Mutating a minibinder against a CENP-V/GFA domain protein

The binder covers a mixed surface on a CENP-V/GFA domain-containing protein from Alphaproteobacteria, where aromatic and aliphatic side chains lie among charged loops and short helices. Every structure and binding outcome here is computed, and none comes from an assay.

Target sequence: MSRDAIRNAQCSCGQFRLTVRGDPEWVNMCNCYDCQRRSGSAFHIAGFFREEQVLENEGDRTLYRRPTNEGRTLDLEFCPVCGVSLLFRVKLRPGMVAIHAGCFADRDFPAPDKIWFAHRAHPWVVLPPGENMTPPPE

Starting binder, 92 residues: GLSEEEKELLRELLRLLFELLRNNADEETIERAAQEWKEEHNMKDRVYVAVSPEDPVIVWIKDDNGKWHEFDLDGDNEEEAMRQLEDFLREH

A model of the two together, with the target as the first chain:
Amino acid sequence: MSRDAIRNAQCSCGQFRLTVRGDPEWVNMCNCYDCQRRSGSAFHIAGFFREEQVLENEGDRTLYRRPTNEGRTLDLEFCPVCGVSLLFRVKLRPGMVAIHAGCFADRDFPAPDKIWFAHRAHPWVVLPPGENMTPPPE
Amino acid sequence: GLSEEEKELLRELLRLLFELLRNNADEETIERAAQEWKEEHNMKDRVYVAVSPEDPVIVWIKDDNGKWHEFDLDGDNEEEAMRQLEDFLREH
């Protein structure tokens, strides 16, 4: 199930929802402390899609624009009814949208192929296979 | 430890990256500039630069014991990042 597959993502209450075509260009697992805090989870997993893969994008959303250094931002969209964050965009990756893997609620969603900040993962988390994007400690 | 020339090069690297951030450079531009800098100054084995999934630029610098030290260039102002670098350079 790949290039023509239709995937549906939604918030918990269902009112904020996306339809995408195909697989993400890549899937990140991030263990940095900000990703842990803003997801409320031991780690954060998102699939990065090209904007043209998004076929439908419906429902009310609230924009949270996290300021970063020198005018760069992390733009998150979350459901104003149930609070679930569904997607984000980053200035450094124009044309891409990151969709939170959990919002697909699909056990067949592709596994992470890039692992970020493995050294900040909880010691009880078994990391999935994937490229370690941070330098290993020596 | 690091020579005085190497220390000044590391200061120049962080300043280069902050200039790129101030000019709204994208990921490809930042990674290319960092790679070119590492090749020009023979720093491939000592410096690693990446754009993280959530938009901070991260610099890792390896000390003489092989330990990597992390410098976040997002969420911190330039003055704080430079001060952290100076602390590292004083100790290494």

All mutations are in the binder. Each mutant is built on and compared with the template, the best design so far.

The binder's strand residue Ser52 rests on target Trp116, and its Glu70 forms a salt bridge with target Arg120. Could S52R with E70W cost it some predicted grip? Yes, the grip loosens, and no reliable pose emerges. Lost charge pairing or crowding by the larger side chains may be responsible.

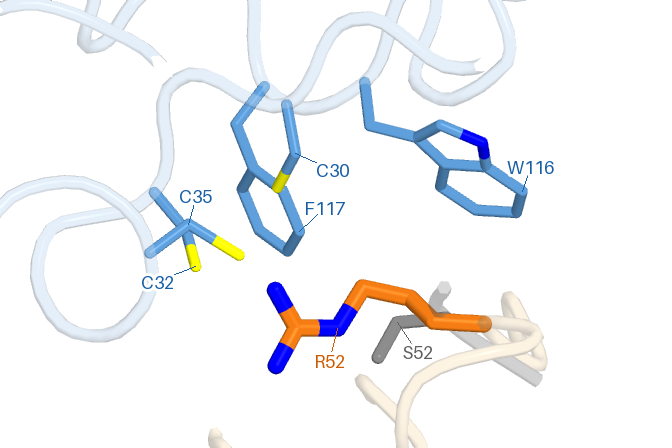
S52R near target Cys35, Trp116 and Phe117, with the old side chain gray, the new one orange and target residues blue. The close-ups each come from a single predicted structure, whose polar contacts are dashed; the text goes by what most predictions agree on, which may be fewer bonds.

The binder's strand residue Tyr48 lies along target Met133, Thr134 and Pro135, hydrogen-bonding to the Met133 backbone, while Ser52 meets Trp116. Is Y48M with S52H expected to enhance or reduce affinity? Neither, so the template stays. Met48 loses the bond but keeps target Thr134 and Pro135, and His52 reaches both Trp116 and Phe117. The bond seems dispensable, unless the added packing compensates.

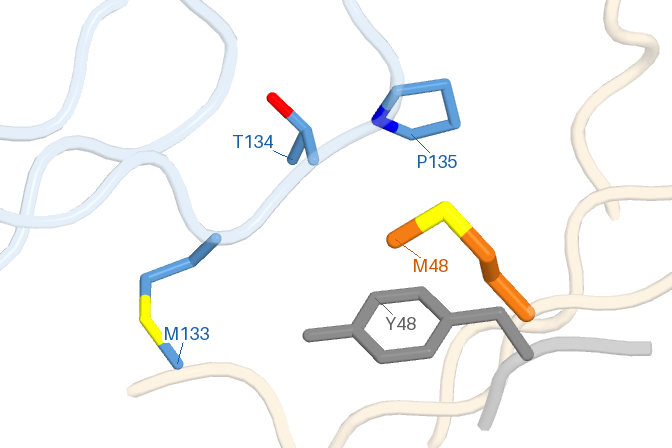
Y48M beside target Met133, Thr134 and Pro135.

The binder's helical Glu27 binds target Leu92 backbone to backbone and pairs with Arg93. Its Tyr48 and Trp68 touch target Pro135, and its Glu70 pairs with Arg120. Is the E27D, Y48V, W68M, E70D mutant predicted to bind worse? Yes, worse, with no dependable placement. Every replacement is smaller and may fall short of its partner.

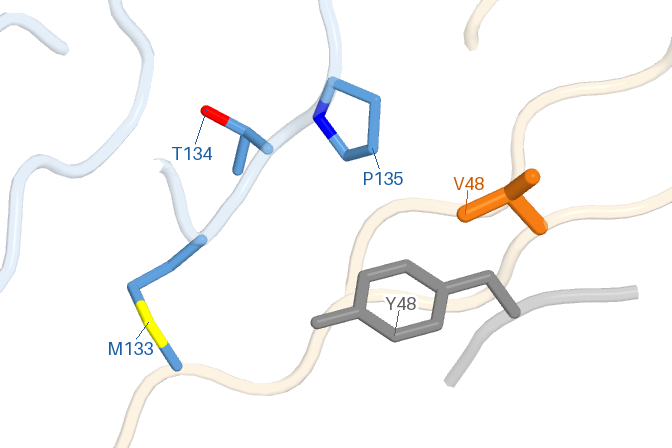
Y48V beside target Met133, Thr134 and Pro135.

The binder's Phe18, in the first helix, grazes target Asn69, and its loop residue Pro53 sits against target Asn28 and Trp116. Is F18L with P53I likely to hurt the modelled interaction? Yes, it likely does, and the pose is uncertain. Proline restricts the backbone, so replacing it may unsettle the loop.

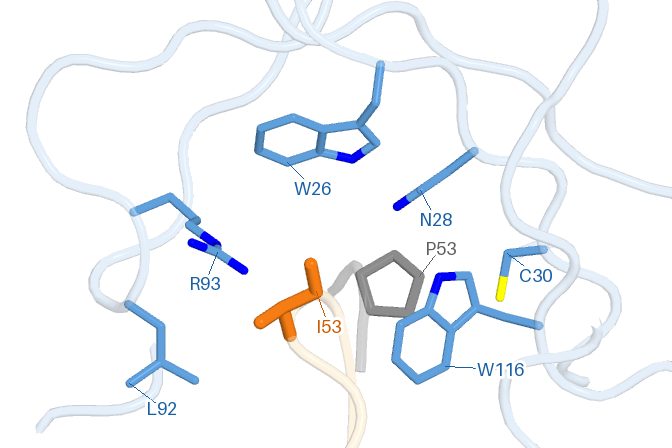
P53I among target Asn28, Leu92, Arg93 and Trp116.

The binder's loop residue Asn24 hydrogen-bonds to target Lys91, Glu27 holds target Leu92 and Arg93, and Ala50 and Pro53 lean on target Trp116. Are N24R, E27Y, A50R and P53K together predicted to favour binding? No, they are unfavourable, leaving no trustworthy pose. Adding positive charge and removing an acid plausibly suits this basic region poorly.

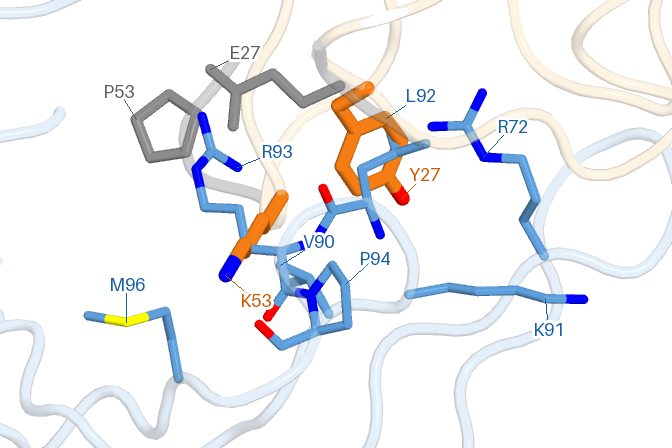
P53K and E27Y overlaid on the template's pose, near target Lys91, Leu92 and Arg93.

The binder's Ala25 and Leu73 brush target Leu92 and Asn69, respectively. Its Asp55 backbone bonds to target Arg72, and its Asp74 touches Thr68 and bonds to the Asn69 backbone. Could A25I, D55Y, L73Q and D74Y weaken the computed grip? Yes, it weakens, without a settled pose. Tyrosines may be too bulky where compact acids sat.

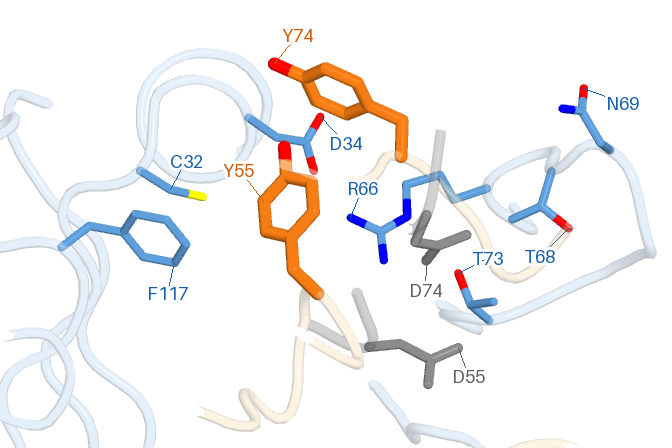
D55Y and D74Y near target Arg66, Thr68 and Asn69.

The binder's Pro53 meets target Asn28 and Trp116, while its strand residue Val57 only skims target Arg72 and Leu92. Is P53M with V57W expected to raise or lower affinity? To lower it, and no convincing complex forms. Loop flexibility or tryptophan's bulk could explain this.

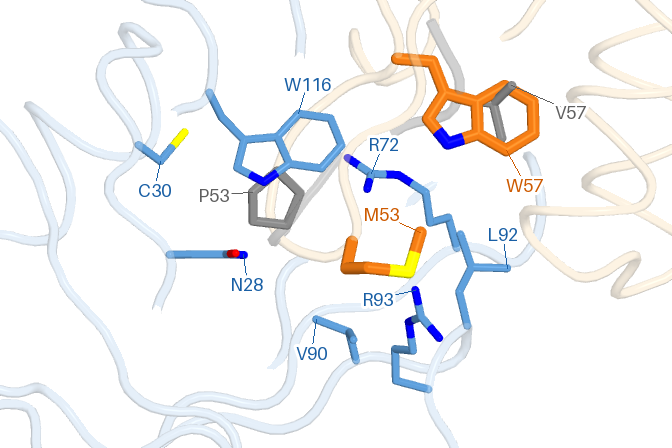
P53M and V57W near target Asn28, Arg72, Leu92 and Trp116.

The binder's Asn24 bonds to target Lys91, and its strand residue Val51 nestles against target Leu92. Is the N24E, V51Y mutant predicted to bind worse? Yes, worse, and its placement is doubtful. Glutamate could in principle pair with lysine, so crowding by tyrosine is a candidate, though unproven.

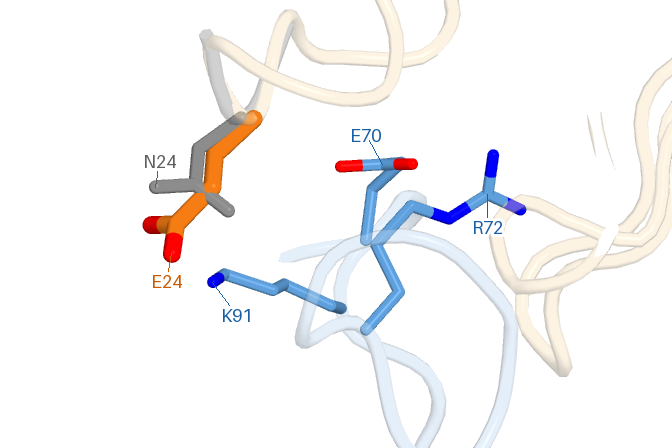
N24E overlaid on the template's pose, near target Glu70, Arg72 and Lys91.

The binder's Phe18 grazes target Asn69, Leu21 rests on target Arg72, Asn24 bonds to target Lys91, and Pro53 meets target Asn28 and Trp116. Are F18L, L21E, N24H and P53F likely to harm the modelled interaction? Yes, and no reliable pose remains. Proline's replacement again accompanies a decline, but the other mutations cloud the cause.

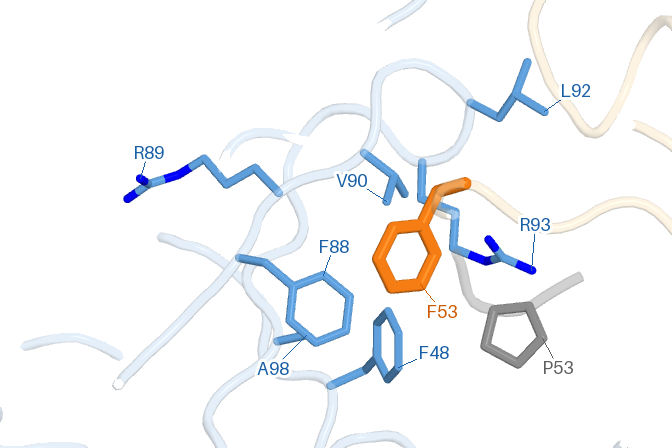
P53F overlaid on the template's pose, near target Phe48, Phe88 and Val90.

In the binder's loops, Asn24 bonds to target Lys91 and Asp74 to the backbone of target Asn69. Is N24M with D74E a favourable change in the prediction? No, unfavourable, with the pose unresolved. Methionine cannot replicate the amide's hydrogen bond, and glutamate may overshoot its partner.

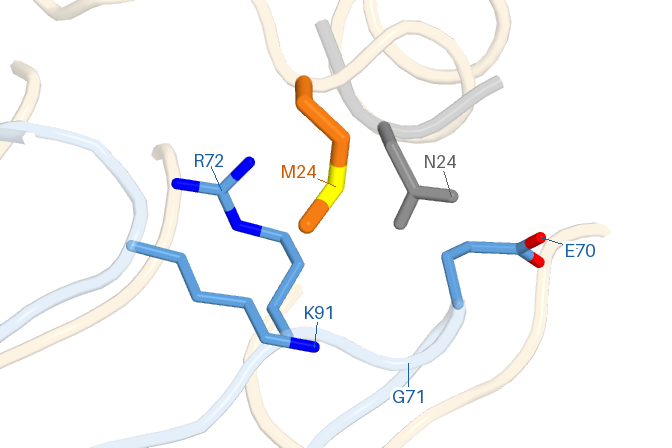
N24M near target Glu70, Arg72 and Lys91.

The binder's Leu21, Asn24, Ile58 and Glu70 contact target Arg72, Lys91, Phe117 and Arg120, respectively. Could L21R, N24L, I58T and E70D cost some predicted grip? Yes, the grip slackens, and no dependable pose appears. Arginine facing arginine and weaker hydrophobic cover on target Phe117 are both possible causes.

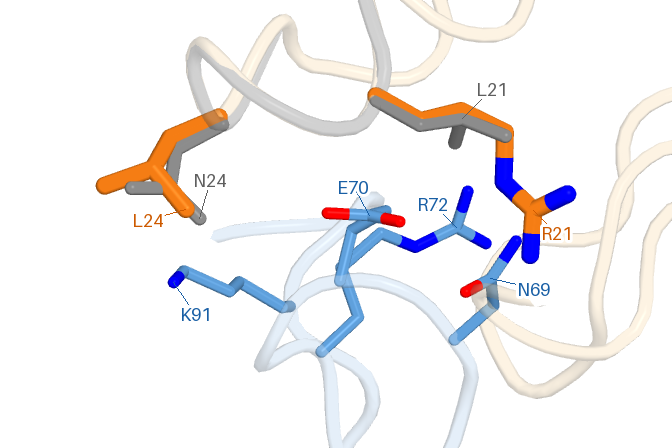
N24L and L21R overlaid on the template's pose, near target Glu70, Arg72 and Lys91.

The binder's Pro56, in the second strand, lightly touches target Arg72, and its loop residue Asp76 grazes target Asn69. Is P56R with D76Q expected to enhance or reduce affinity? To enhance it greatly, and this mutant becomes the template. Arg56 lies against target Phe117, despite nearby Arg66 and Arg120, and the Gln76 backbone bonds to target Asn69. Binder Arg22 also gains a salt bridge with target Glu70, while binder Trp68 leaves Pro135 and binder Glu54 loses its bond to Arg66. Firmer contacts at two marginal positions may explain the gain, though neither mutation is isolated.

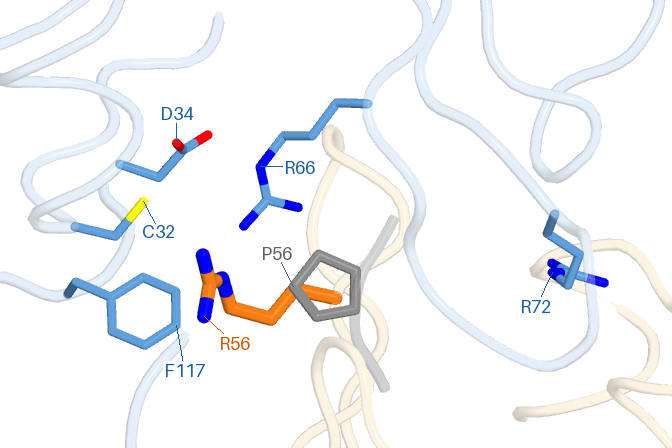
P56R among target Asp34, Arg66, Arg72 and Phe117.

In this template, binder Glu27 holds target Leu92 and Arg93, and Ala50 skims target Trp116 and Met133. Binder Glu54 fits against target Cys30, Cys35, Leu74 and Phe88, and binder Glu70 engages His119 and Arg120. Is the E27M, A50P, E54A, E70K mutant predicted to bind worse? Yes, far worse. Met27 keeps the backbone bond and Pro50 meets target Trp116, but Ala54 hardly reaches its neighbours and Lys70 faces the like charge of target Arg120. Lost salt bridges and an underfilled pocket probably contribute.

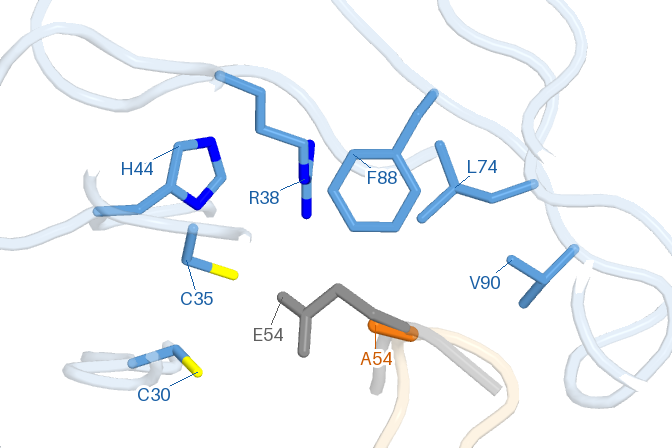
E54A among target Cys35, Arg38, Leu74 and Phe88.

The binder's Leu21 lies against target Asn69, Glu70 and Arg72, and its Leu73 backbone bonds to target Asn69. Is L21D with L73N likely to hurt the modelled interaction? Yes, severely, leaving no credible pose. Aspartate offers less packing surface and may be repelled by target Glu70.

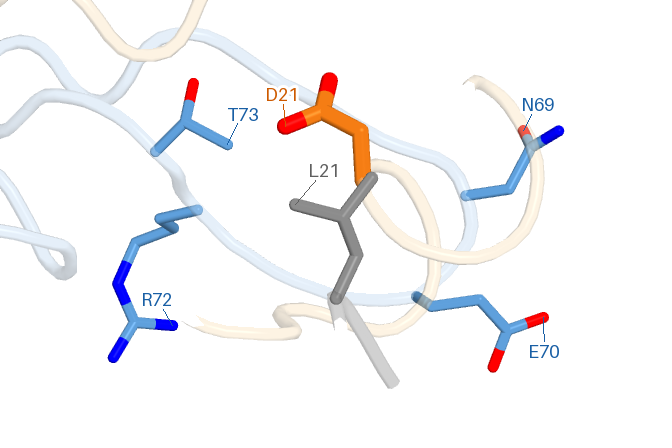
L21D near target Asn69, Glu70 and Arg72.

The binder's loop residue Asp26 touches target Pro94, Tyr48 engages target Met133 and Pro135, Glu54 sits in the pocket by target Leu74 and Phe88, and Lys67 has no lasting partner. Are D26I, Y48M, E54D and K67R together predicted to favour binding? Yes, and all four enter the template. Ile26 and Met48 rest on target Pro94 and Pro135, while Arg67 grazes target Glu138. Asp54 pairs with target Arg38 and bonds through its backbone to Arg66, despite the nearby negative Asp34. That charge pairing and a nonpolar partner for Pro94 may both help.

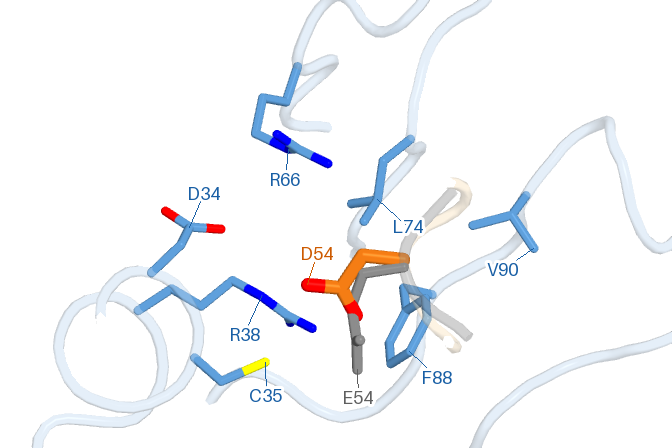
E54D among target Asp34, Arg38, Arg66 and Leu74.

The binder's Phe18 skims target Asn69 and Glu70, and its Glu27 holds Leu92 and Arg93. Its own Glu70 pairs with target Arg120, and its Leu73 backbone bonds to Asn69. Could F18P, E27Q, E70D and L73M loosen the computed grip? Yes, greatly. Gln27 preserves its contacts, but Pro18 and Asp70 have no stable partners, and Met73 loses the bond. Aspartate seems too short, and proline may distort the first helix, since binder Leu21 and Arg22 also lose contacts.

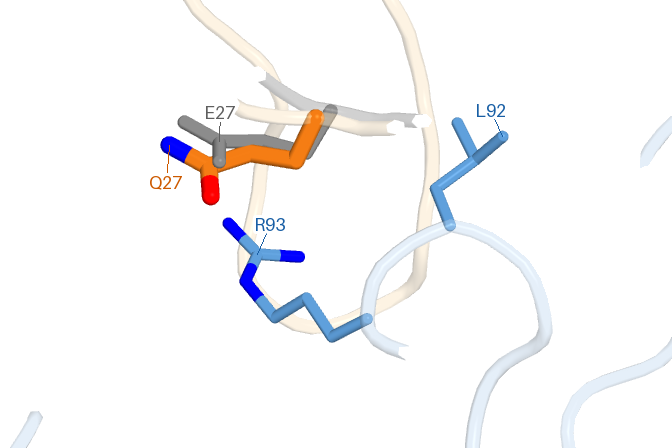
E27Q beside target Leu92 and Arg93.

The binder's Arg22 touches target Glu70, Ser52 engages target Arg93 and Trp116, Asp54 holds target Arg38, Arg66 and Leu74, and Arg67 brushes target Glu138. Are R22V, S52L, D54T and R67Q expected to enhance or reduce affinity? To reduce it sharply, so the template stays. Val22 still meets target Glu70, Leu52 covers Trp116 and Phe117, Thr54 touches Leu74 and Phe88, and Gln67 rests on Glu138. However, the salt bridge to target Arg38 and the backbone bonds from binder positions 52 and 54 vanish, and packing on target Leu92 thins. The added packing apparently cannot compensate.

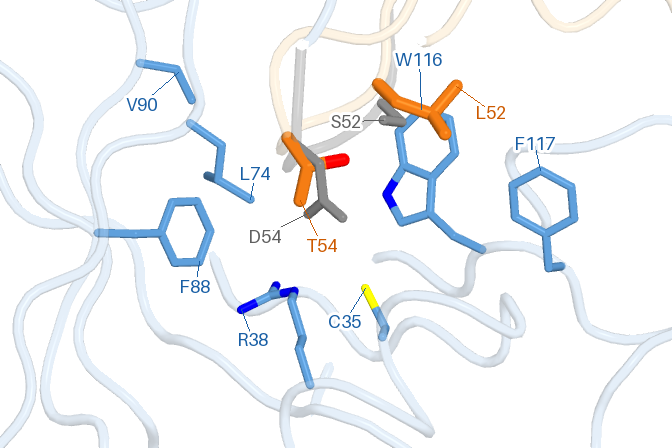
D54T and S52L near target Arg38, Leu74, Phe88, Trp116 and Phe117.

The best design overall carries D26I, Y48M, E54D, P56R, K67R and D76Q. It is predicted to bind far better than the start, with a confidently modelled interface.

Final binder: GLSEEEKELLRELLRLLFELLRNNAIEETIERAAQEWKEEHNMKDRVMVAVSPDDRVIVWIKDDNGRWHEFDLDGQNEEEAMRQLEDFLREH

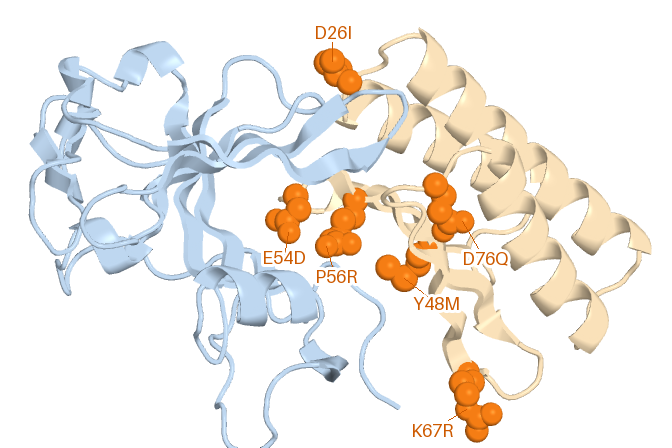
The final complex, with the target pale blue, the binder pale orange and side chains changed from the start as orange spheres.

The predictions favour nonpolar cover for the target's hydrophobic patches: binder Leu21, Ile30 and Val51 on Leu92, Ala50 and Pro53 on Trp116, Ile58 on Phe117, Ile26 on Pro94, and Met48, Trp60 and Trp68 on Pro135. They also favour complementary charges, with binder Asp54, Asp55, Glu70 and Asp74 pairing with target Arg38, Arg93, Arg120 and Arg66, respectively, and binder Arg56 with target Asp34. Backbone bonds from binder Glu27 to target Leu92, and from binder positions 73, 75 and 76 to target Thr68 or Asn69, secure the edges.

Binder position 48 accepts tyrosine or methionine, and 52 appears to tolerate histidine. The predictions discourage replacing binder Asn24, Glu27 or Pro53, charging position 21, removing the acid at 54, or shortening or reversing the one at 70. These mutations always come with others, so each warning remains an inference.